# Designing a minibinder for a Paenibacillus DUF6509 protein

Our target is a DUF6509 family protein from Paenibacillus yanchengensis.

Target sequence: MFKIERSQIVKQHDPYKIIIGDRYECLLELSVEEDDDLYDEKGVMLRVIFAVEPEKSFIAKYEFLTASDNKFIALEMVEEEEAVVLDYCQQNCQ

Starting minibinder: GLSLPEIPRLIFQIIKEALKPIVKKIVEATMKKEKEEAEEEEARSRRNRALASLSPEERLKRAEEWMEQNLWEMMQPILKALQ

This is the structural model for those sequences.
């Protein structure tokens, strides 16, 4: 189970209104235990595209990245982690 | 539509609808392969097994959301050139 240390959140610009609602790119800096498959000595980031629609909000896409060189880490969030990230994005994307 | 700004939205929707049956077939094939390899997957990572525990409906919904976001991102350079 990781913890979110810091975040950078940028609202995506959609002038043609192709996407319903709003979308935010959330770059989350993670603290990961050394015994977790996600662990990387130089750090791990989670890139989340968070969608806010009139009736719901949800994670549209996510990817784990090495912090040093942005290499994709082919691992999934577990259910508890998805809930934490969803709650974090709901509180911080405005 | 009546205006130039609405054309990109229409094109996006047409492409998205055309891709949906392809995404569905990929999800179905991937889930079948994952079931056949489930015992091997346990030895590699519990995180990859978390995805296999989702219902087919949840897997498809997640895949469609991912596809929509990627398609939107791919279109951005073209749309910027139109402005």
């Amino acid at each position: 189970m990781f913890k979110i240390e810091r975040s950078q959140i940028v609202k995506q610009h959609d002038p043609y209104k192709i996407i319903i609602g709003d979308r935010y790119e959330c770059l989350l800096e993670l603290s990961v235990e050394e015994d977790d498959d996600l662990y990387d000595e130089k750090g791990v980031m989670l890139r989340v595209i968070f969608a806010v629609e009139p009736e719901k909000s949800f994670i549209a896409k996510y990817e784990f990245l090495t912090a040093s060189d942005n290499k994709f880490i082919a691992l999934e969030m577990v259910e508890e982690e998805e809930a934490v990230v969803l709650d974090y994005c709901q509180q911080n994307c405005q | 539509g009546l205006s130039l700004p609405e054309i990109p939205r229409l094109i996006f929707q047409i492409i998205k609808e055309a891709l949906k049956p392809i995404v569905k077939k990929i999800v179905e094939a991937t889930m079948k392969k994952e079931k056949e390899e489930a015992e091997e997957e346990e030895a590699r990572s519990r995180r990859n097994r978390a995805l296999a525990s989702l219902s087919p409906e949840e897997r498809l919904k997640r895949a469609e959301e991912w596809m929509e976001q990627n398609l939107w991102e791919m279109m951005q350079p073209i749309l910027k050139a139109l402005q």

Every structure here is computed, and every verdict on binding rests on a prediction about the interface, not a measurement.

## The third helix and its neighbours

We begin with Q69L and W72E, in the binder's third helix. Gln69 hydrogen-bonds to the target's Gln12 and Arg23 and rests against Ile49 and Lys61. Trp72 lies across the target's Gln12, His13, Asp14, Ile18 and Ile19, with a hydrogen bond to Asp14. Predicted affinity falls sharply, and no reliable pose emerges. Leucine cannot make those hydrogen bonds, and glutamate would bring a negative charge near Asp14 and the isoleucines, so either could be responsible.

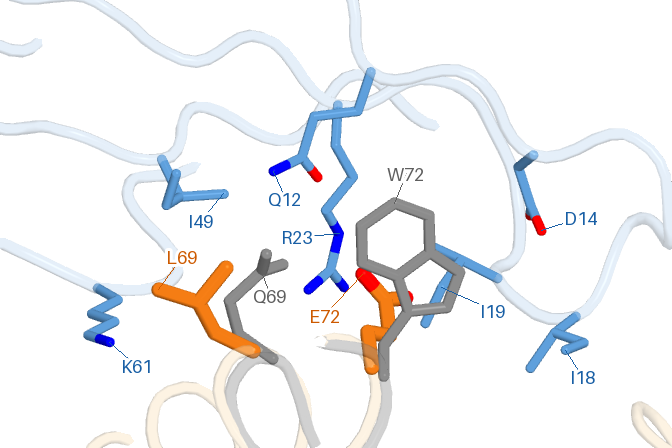
Q69L and W72E overlaid on the starting pose near the target's Gln12, Asp14, Ile18 and Arg23, with old side chains gray, new ones orange and target residues blue. These views use one predicted model apiece and draw its polar contacts as dashes; the description keeps to bonds found in a majority of the models.

Next come P8V and W66R. Pro8, in the first helix, touches the target's Tyr16, while Trp66 leans on the target's Lys61. Predicted affinity is about the same, so the starting design remains the current lead. Val8 adds contact with Ile18, and Arg66 stays against Lys61 while its backbone bonds to that of the target's Ala60. Apparently neither original ring is essential.

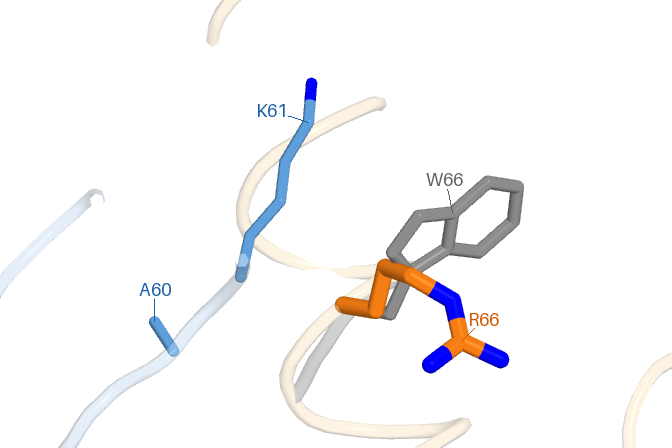
W66R beside the target's Ala60 and Lys61.

The third trial pairs N70S with W72F. Asn70 hydrogen-bonds to the target's Lys61, and Trp72 covers the patch we just met. Predicted affinity rises, and this becomes the current lead. Ser70 keeps the bond. Phe72 gives up His13 and the hydrogen bond to Asp14, but still lies against Gln12, Asp14, Ile18 and Ile19, and the binder's Glu73 gains a bond to Gln12. A smaller ring may let the helix settle more comfortably, though the serine could share the credit.

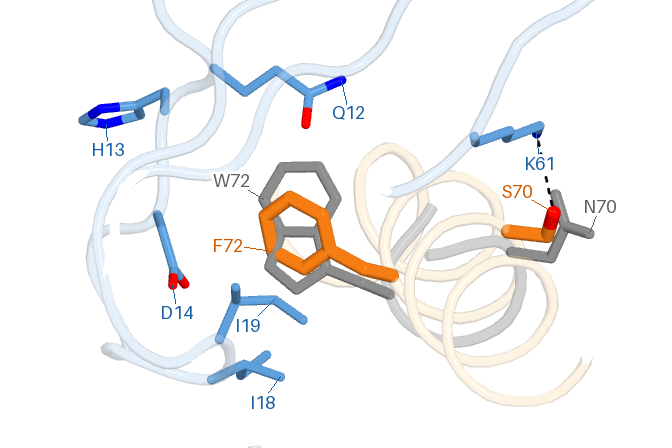
N70S and W72F with the target's Gln12, Asp14, Ile18, Ile19 and Lys61.

Now consider E73S with Q76Y. Besides bonding to Gln12, Glu73 forms salt bridges with the target's Arg47 and Lys61, whereas Gln76 only grazes His13. The result is a much lower predicted affinity, with no dependable pose. Serine is short and neutral, so lost charge pairing is a plausible cause, although the bulky tyrosine may also interfere.

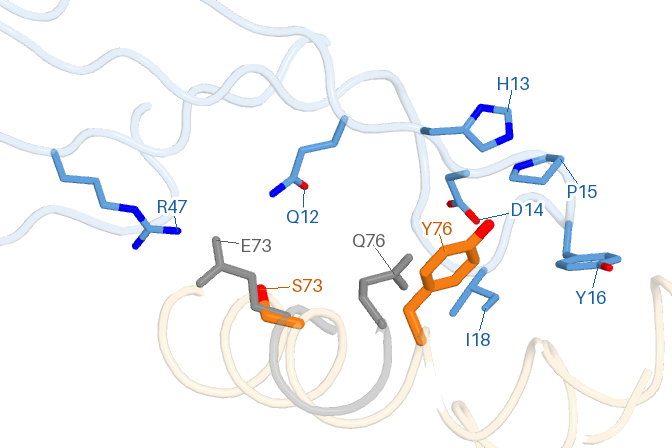
E73S and Q76Y near the target's Gln12, His13 and Arg47.

Q69R and Q76D follow, replacing the glutamine that links the target's Gln12 and Arg23 and the one that brushes His13. Predicted affinity decreases steeply, and the binder's placement is uncertain. Arginine at 69 would sit close to the target's Arg23 and Lys61, so I suspect repulsion or crowding.

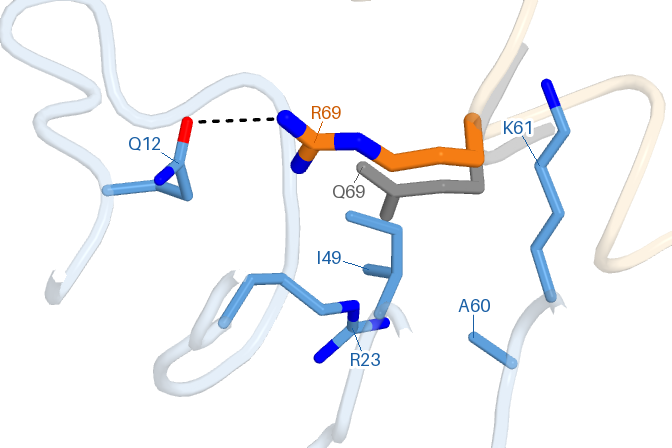
Q69R among the target's Gln12, Arg23, Ile49 and Lys61.

## The second helix, alongside the third

Trial six combines R47F with Q76R. The binder's Arg47, in the second helix, makes salt bridges to the target's Asp36 and Glu81, bonds to the backbone of Glu76, and touches Leu38 and Leu75. Gln76 has just its glancing contact with His13. Predicted affinity is far lower, again without a trustworthy pose. Phenylalanine might suit the leucines, but it cannot pair with the acidic residues. The substitution at 76 remains a possible contributor.

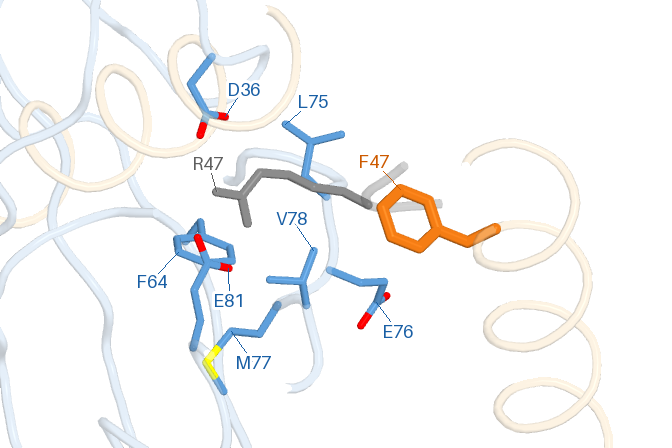
R47F overlaid on the current lead's pose, near the target's Asp36, Leu75, Glu76 and Glu81.

Then we have Q69R with L79T. Gln69 still holds the target's Gln12 and Arg23, and Leu79 rests on the target's Tyr16. Once more, predicted affinity falls a long way and the pose is unresolved. Two different pairings with the same result cast suspicion on Arg69, though threonine may also cover the tyrosine less well.

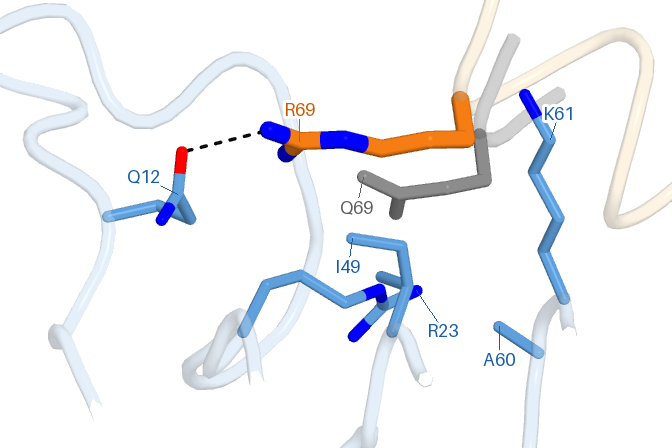
Q69R with the target's Gln12, Arg23, Ala60 and Lys61.

R46P and L51W are both in the second helix. In the current lead, Arg46 touches the target's Val78, and Leu51 touches its Glu76. Predicted affinity increases greatly, and we carry both substitutions forward. Pro46 only skims Val78, while Trp51 stays against Glu76. Proline may steady the start of the helix, and tryptophan offers a broader surface, but the contacts alone do not explain so large a gain.

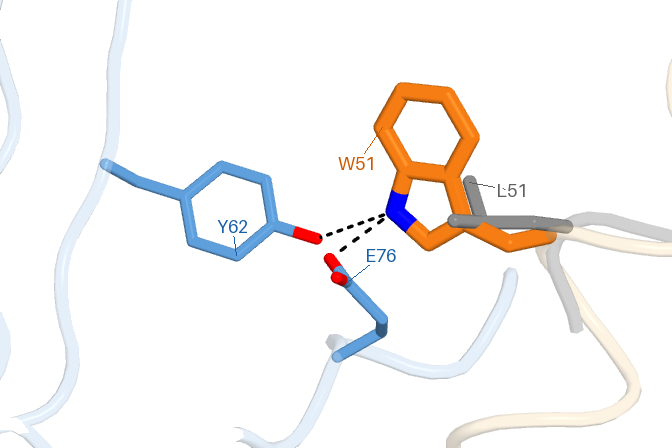
L51W beside the target's Tyr62 and Glu76.

## Around the target's Gln12

Back in the third helix, we take F72P and E73Q. Phe72 covers the target's Ile18 and Ile19, and Glu73 pairs with its Arg47 and Lys61. There is a large decrease in predicted affinity, and no convincing pose. Proline removes the aromatic ring and probably distorts the helix at this internal position, while glutamine removes the charge.

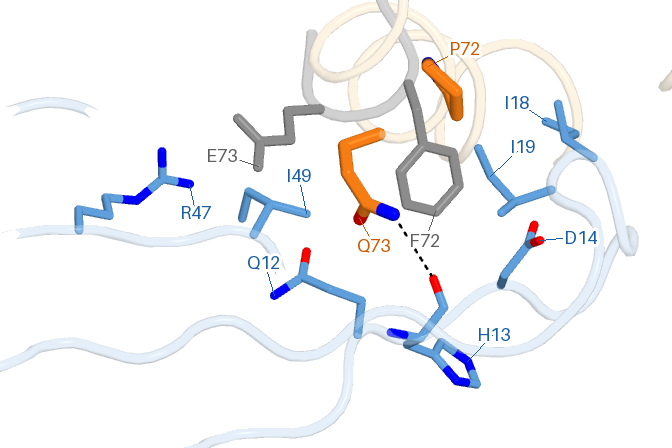
F72P and E73Q near the target's Gln12, Ile18, Ile19 and Arg47.

Trial ten brings S45K and F72Y. Ser45, in the loop before the second helix, hydrogen-bonds to the target's Asp37, and Phe72 sits against Gln12, Asp14 and the isoleucines. Predicted affinity is lower. Tyr72 gains hydrogen bonds to Asp14 and the His13 backbone, but Lys45 finds no lasting partner. The second helix also changes its contacts: the binder's Arg47 leaves Leu38 and Leu75, and Trp51 leaves Glu76. Those losses may outweigh the new bonds.

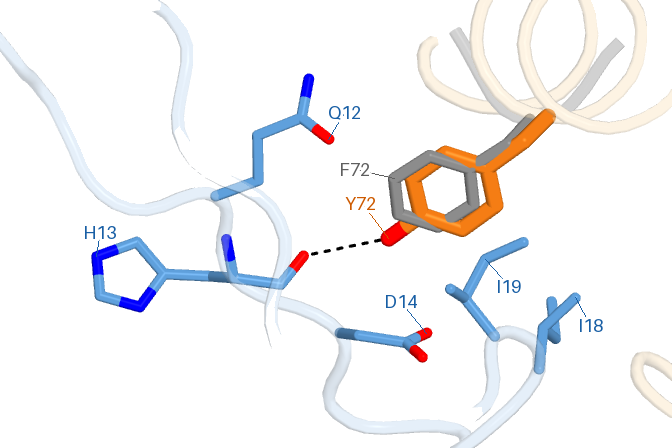
F72Y with the target's His13, Asp14, Ile18 and Ile19.

What about S45Y with E73S? These replace the serine bonded to the target's Asp37 and the glutamate that reaches its Gln12, Arg47 and Lys61. Predicted affinity falls markedly, but this time we have a pose to inspect. Tyr45 scarcely reaches Asp37. Ser73 keeps the bond to Gln12 and loses the salt bridges, suggesting that a hydrogen bond is no replacement for the charge, although the loop substitution may cost something too.

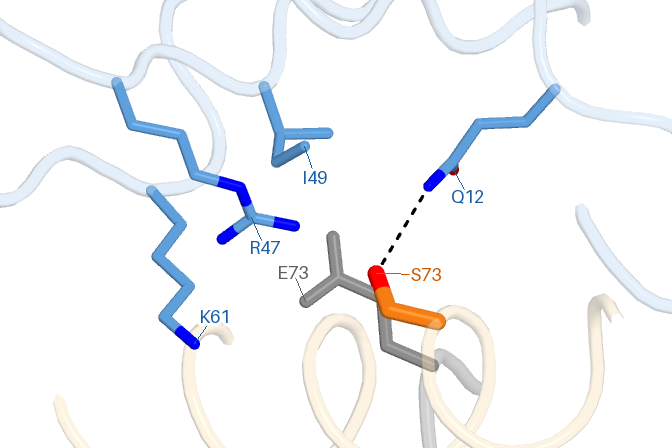
E73S near the target's Gln12, Arg47 and Lys61.

Next are E68V and Q69M. Glu68 touches the target's Ile19 and forms a salt bridge with Arg23, which Gln69 also engages along with Gln12. Predicted affinity decreases. Val68 hardly meets Ile19, and Met69 fits against the target's Arg23, Ile49, Ala60 and Lys61 without hydrogen bonds. Nonpolar contact seems not to repay the loss of these polar partners.

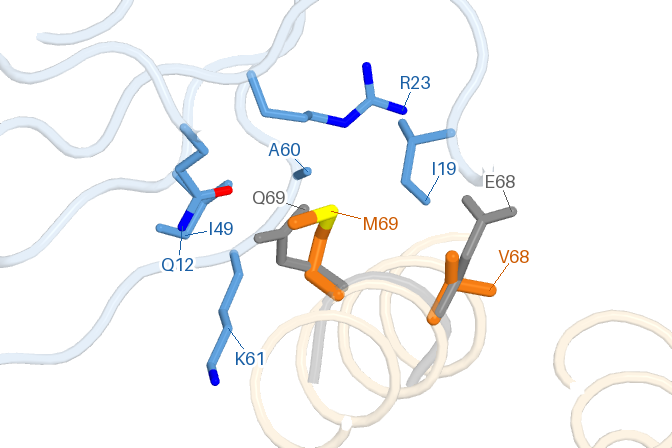
E68V and Q69M with the target's Gln12, Ile19, Arg23 and Ile49.

## The first helix and the target's strands

Trial thirteen joins P8V to W66S. Pro8 rests on the target's Tyr16, and Trp66 on its Lys61. Predicted affinity is higher, giving us a new current lead. Val8 touches both Tyr16 and Ile18, and the binder's Leu4 and Pro5 now reach Tyr16 too. Ser66 leaves Lys61 and makes a backbone hydrogen bond with Ala60. Since P8V with W66R made no difference earlier, a small residue at 66 may be the advantage, but the rest of the binder has also changed since then.

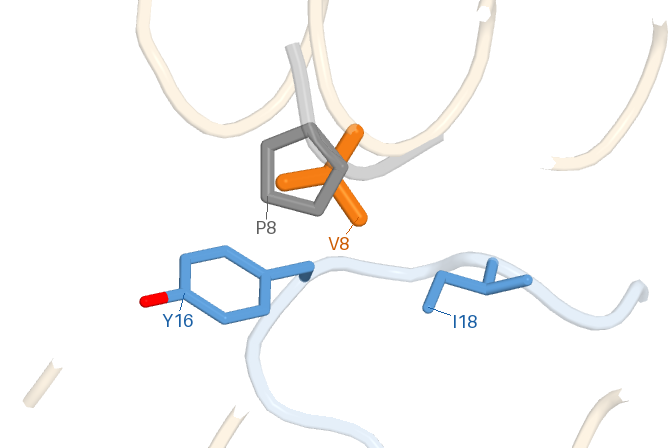
P8V beside the target's Tyr16 and Ile18.

We turn to R62Q and E73M. Arg62 forms a salt bridge with the target's Glu82, and Glu73 with its Arg47 and Lys61. Predicted affinity falls substantially. Gln62 makes only faint contact with the target's Tyr62, and Met73 with Gln12. The binder's Glu68 and Gln69 also lose their bonds to Arg23, so removing these charges seems to loosen a wider polar network.

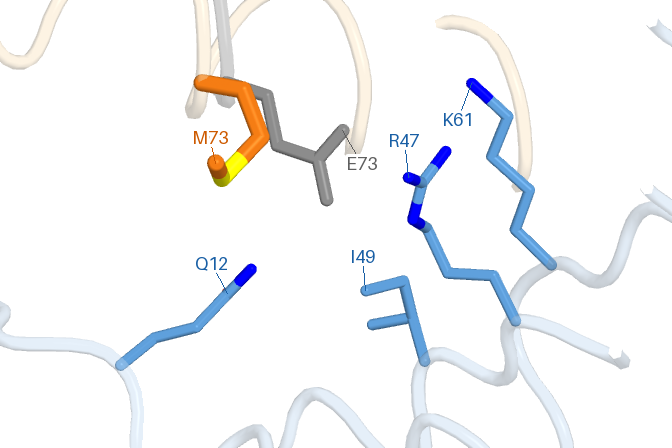
E73M near the target's Gln12, Arg47, Ile49 and Lys61.

Q13N and K32E alter first-helix residues that have no persistent contact with the target. Predicted affinity is essentially unchanged, and the current lead stays. Neither new side chain engages the target, which probably explains why even a charge reversal is tolerated.

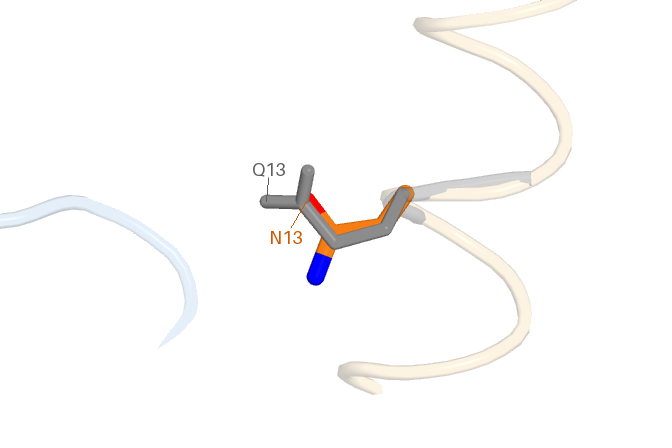
Q13N, with no target residue close enough to be drawn.

Now take P5A and T30R. Pro5 touches the target's Tyr16, while Thr30 has no regular partner. Predicted affinity holds level, so neither is adopted. Ala5 keeps the tyrosine contact, and Arg30 forms a salt bridge with the target's Glu76. An extra charge pair need not help, perhaps because water competes for it.

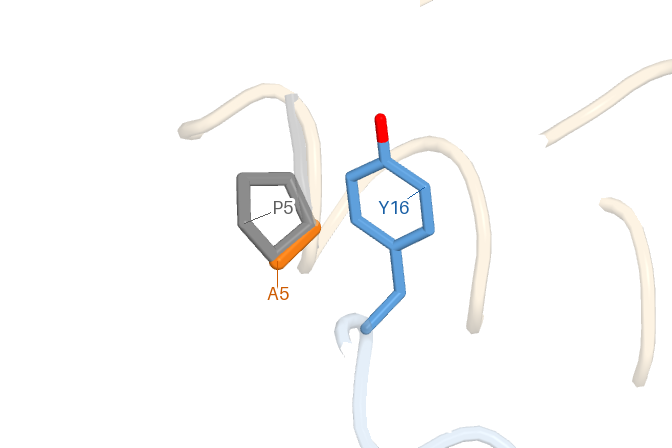
P5A beside the target's Tyr16.

L4A and F12Y also lie in the first helix, where Leu4 touches the target's Tyr16 and Phe12 covers its Ile18 and Ile19. Predicted affinity stays about where it was, and we keep the current lead. Ala4 loses its contact, Tyr12 retains only Ile18, and the binder's Glu68 lets go of Ile19 and Arg23. These contacts appear dispensable in this setting.

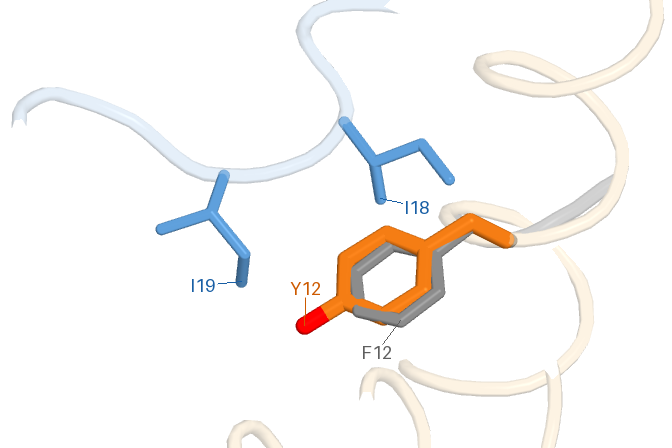
F12Y beside the target's Ile18 and Ile19.

## What this target wants

The best design comes from trial thirteen. It carries P8V, R46P, L51W, W66S, N70S and W72F, and has a confidently modelled interface and a far higher predicted affinity than the start.

Final sequence: GLSLPEIVRLIFQIIKEALKPIVKKIVEATMKKEKEEAEEEEARSPRNRAWASLSPEERLKRAEESMEQSLFEMMQPILKALQ

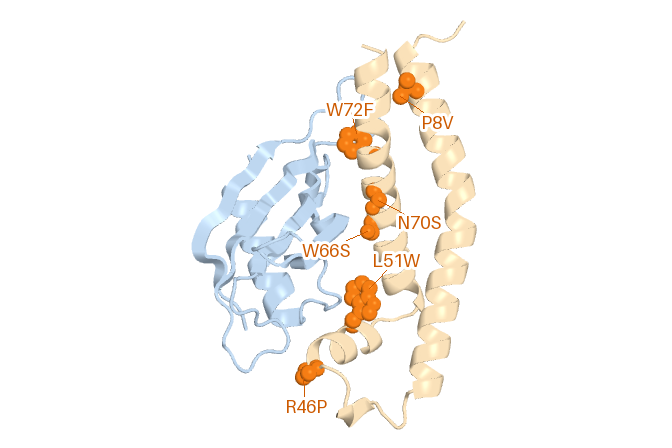
The final complex, with the target pale blue, the binder pale orange and side chains that differ from the start as orange spheres.

Because substitutions came in pairs, individual preferences are inferences. In the binder's third helix, the predictions favor glutamate at 73, facing the target's Arg47 and Lys61, and glutamine at 69, bonded to Gln12 and Arg23. Every variant replacing either has lower predicted affinity. They also favor phenylalanine at 72 over the target's Ile18 and Ile19, serines at 66 and 70, and keeping Arg62 opposite the target's Glu82.

Around the second helix, they favor Ser45 beside the target's Asp37, arginine at 47 between Asp36 and Glu81, and Pro46 together with Trp51. The first helix supplies nonpolar cover for the target's Tyr16 and Ile18, with Val8 in the favored design, and tolerates more variation.

The predictions argue against removing the charge at 47 or 73, placing arginine or a nonpolar residue at 69, putting proline or glutamate at 72, and enlarging residue 45. New hydrogen bonds or salt bridges alone do not guarantee a higher predicted affinity.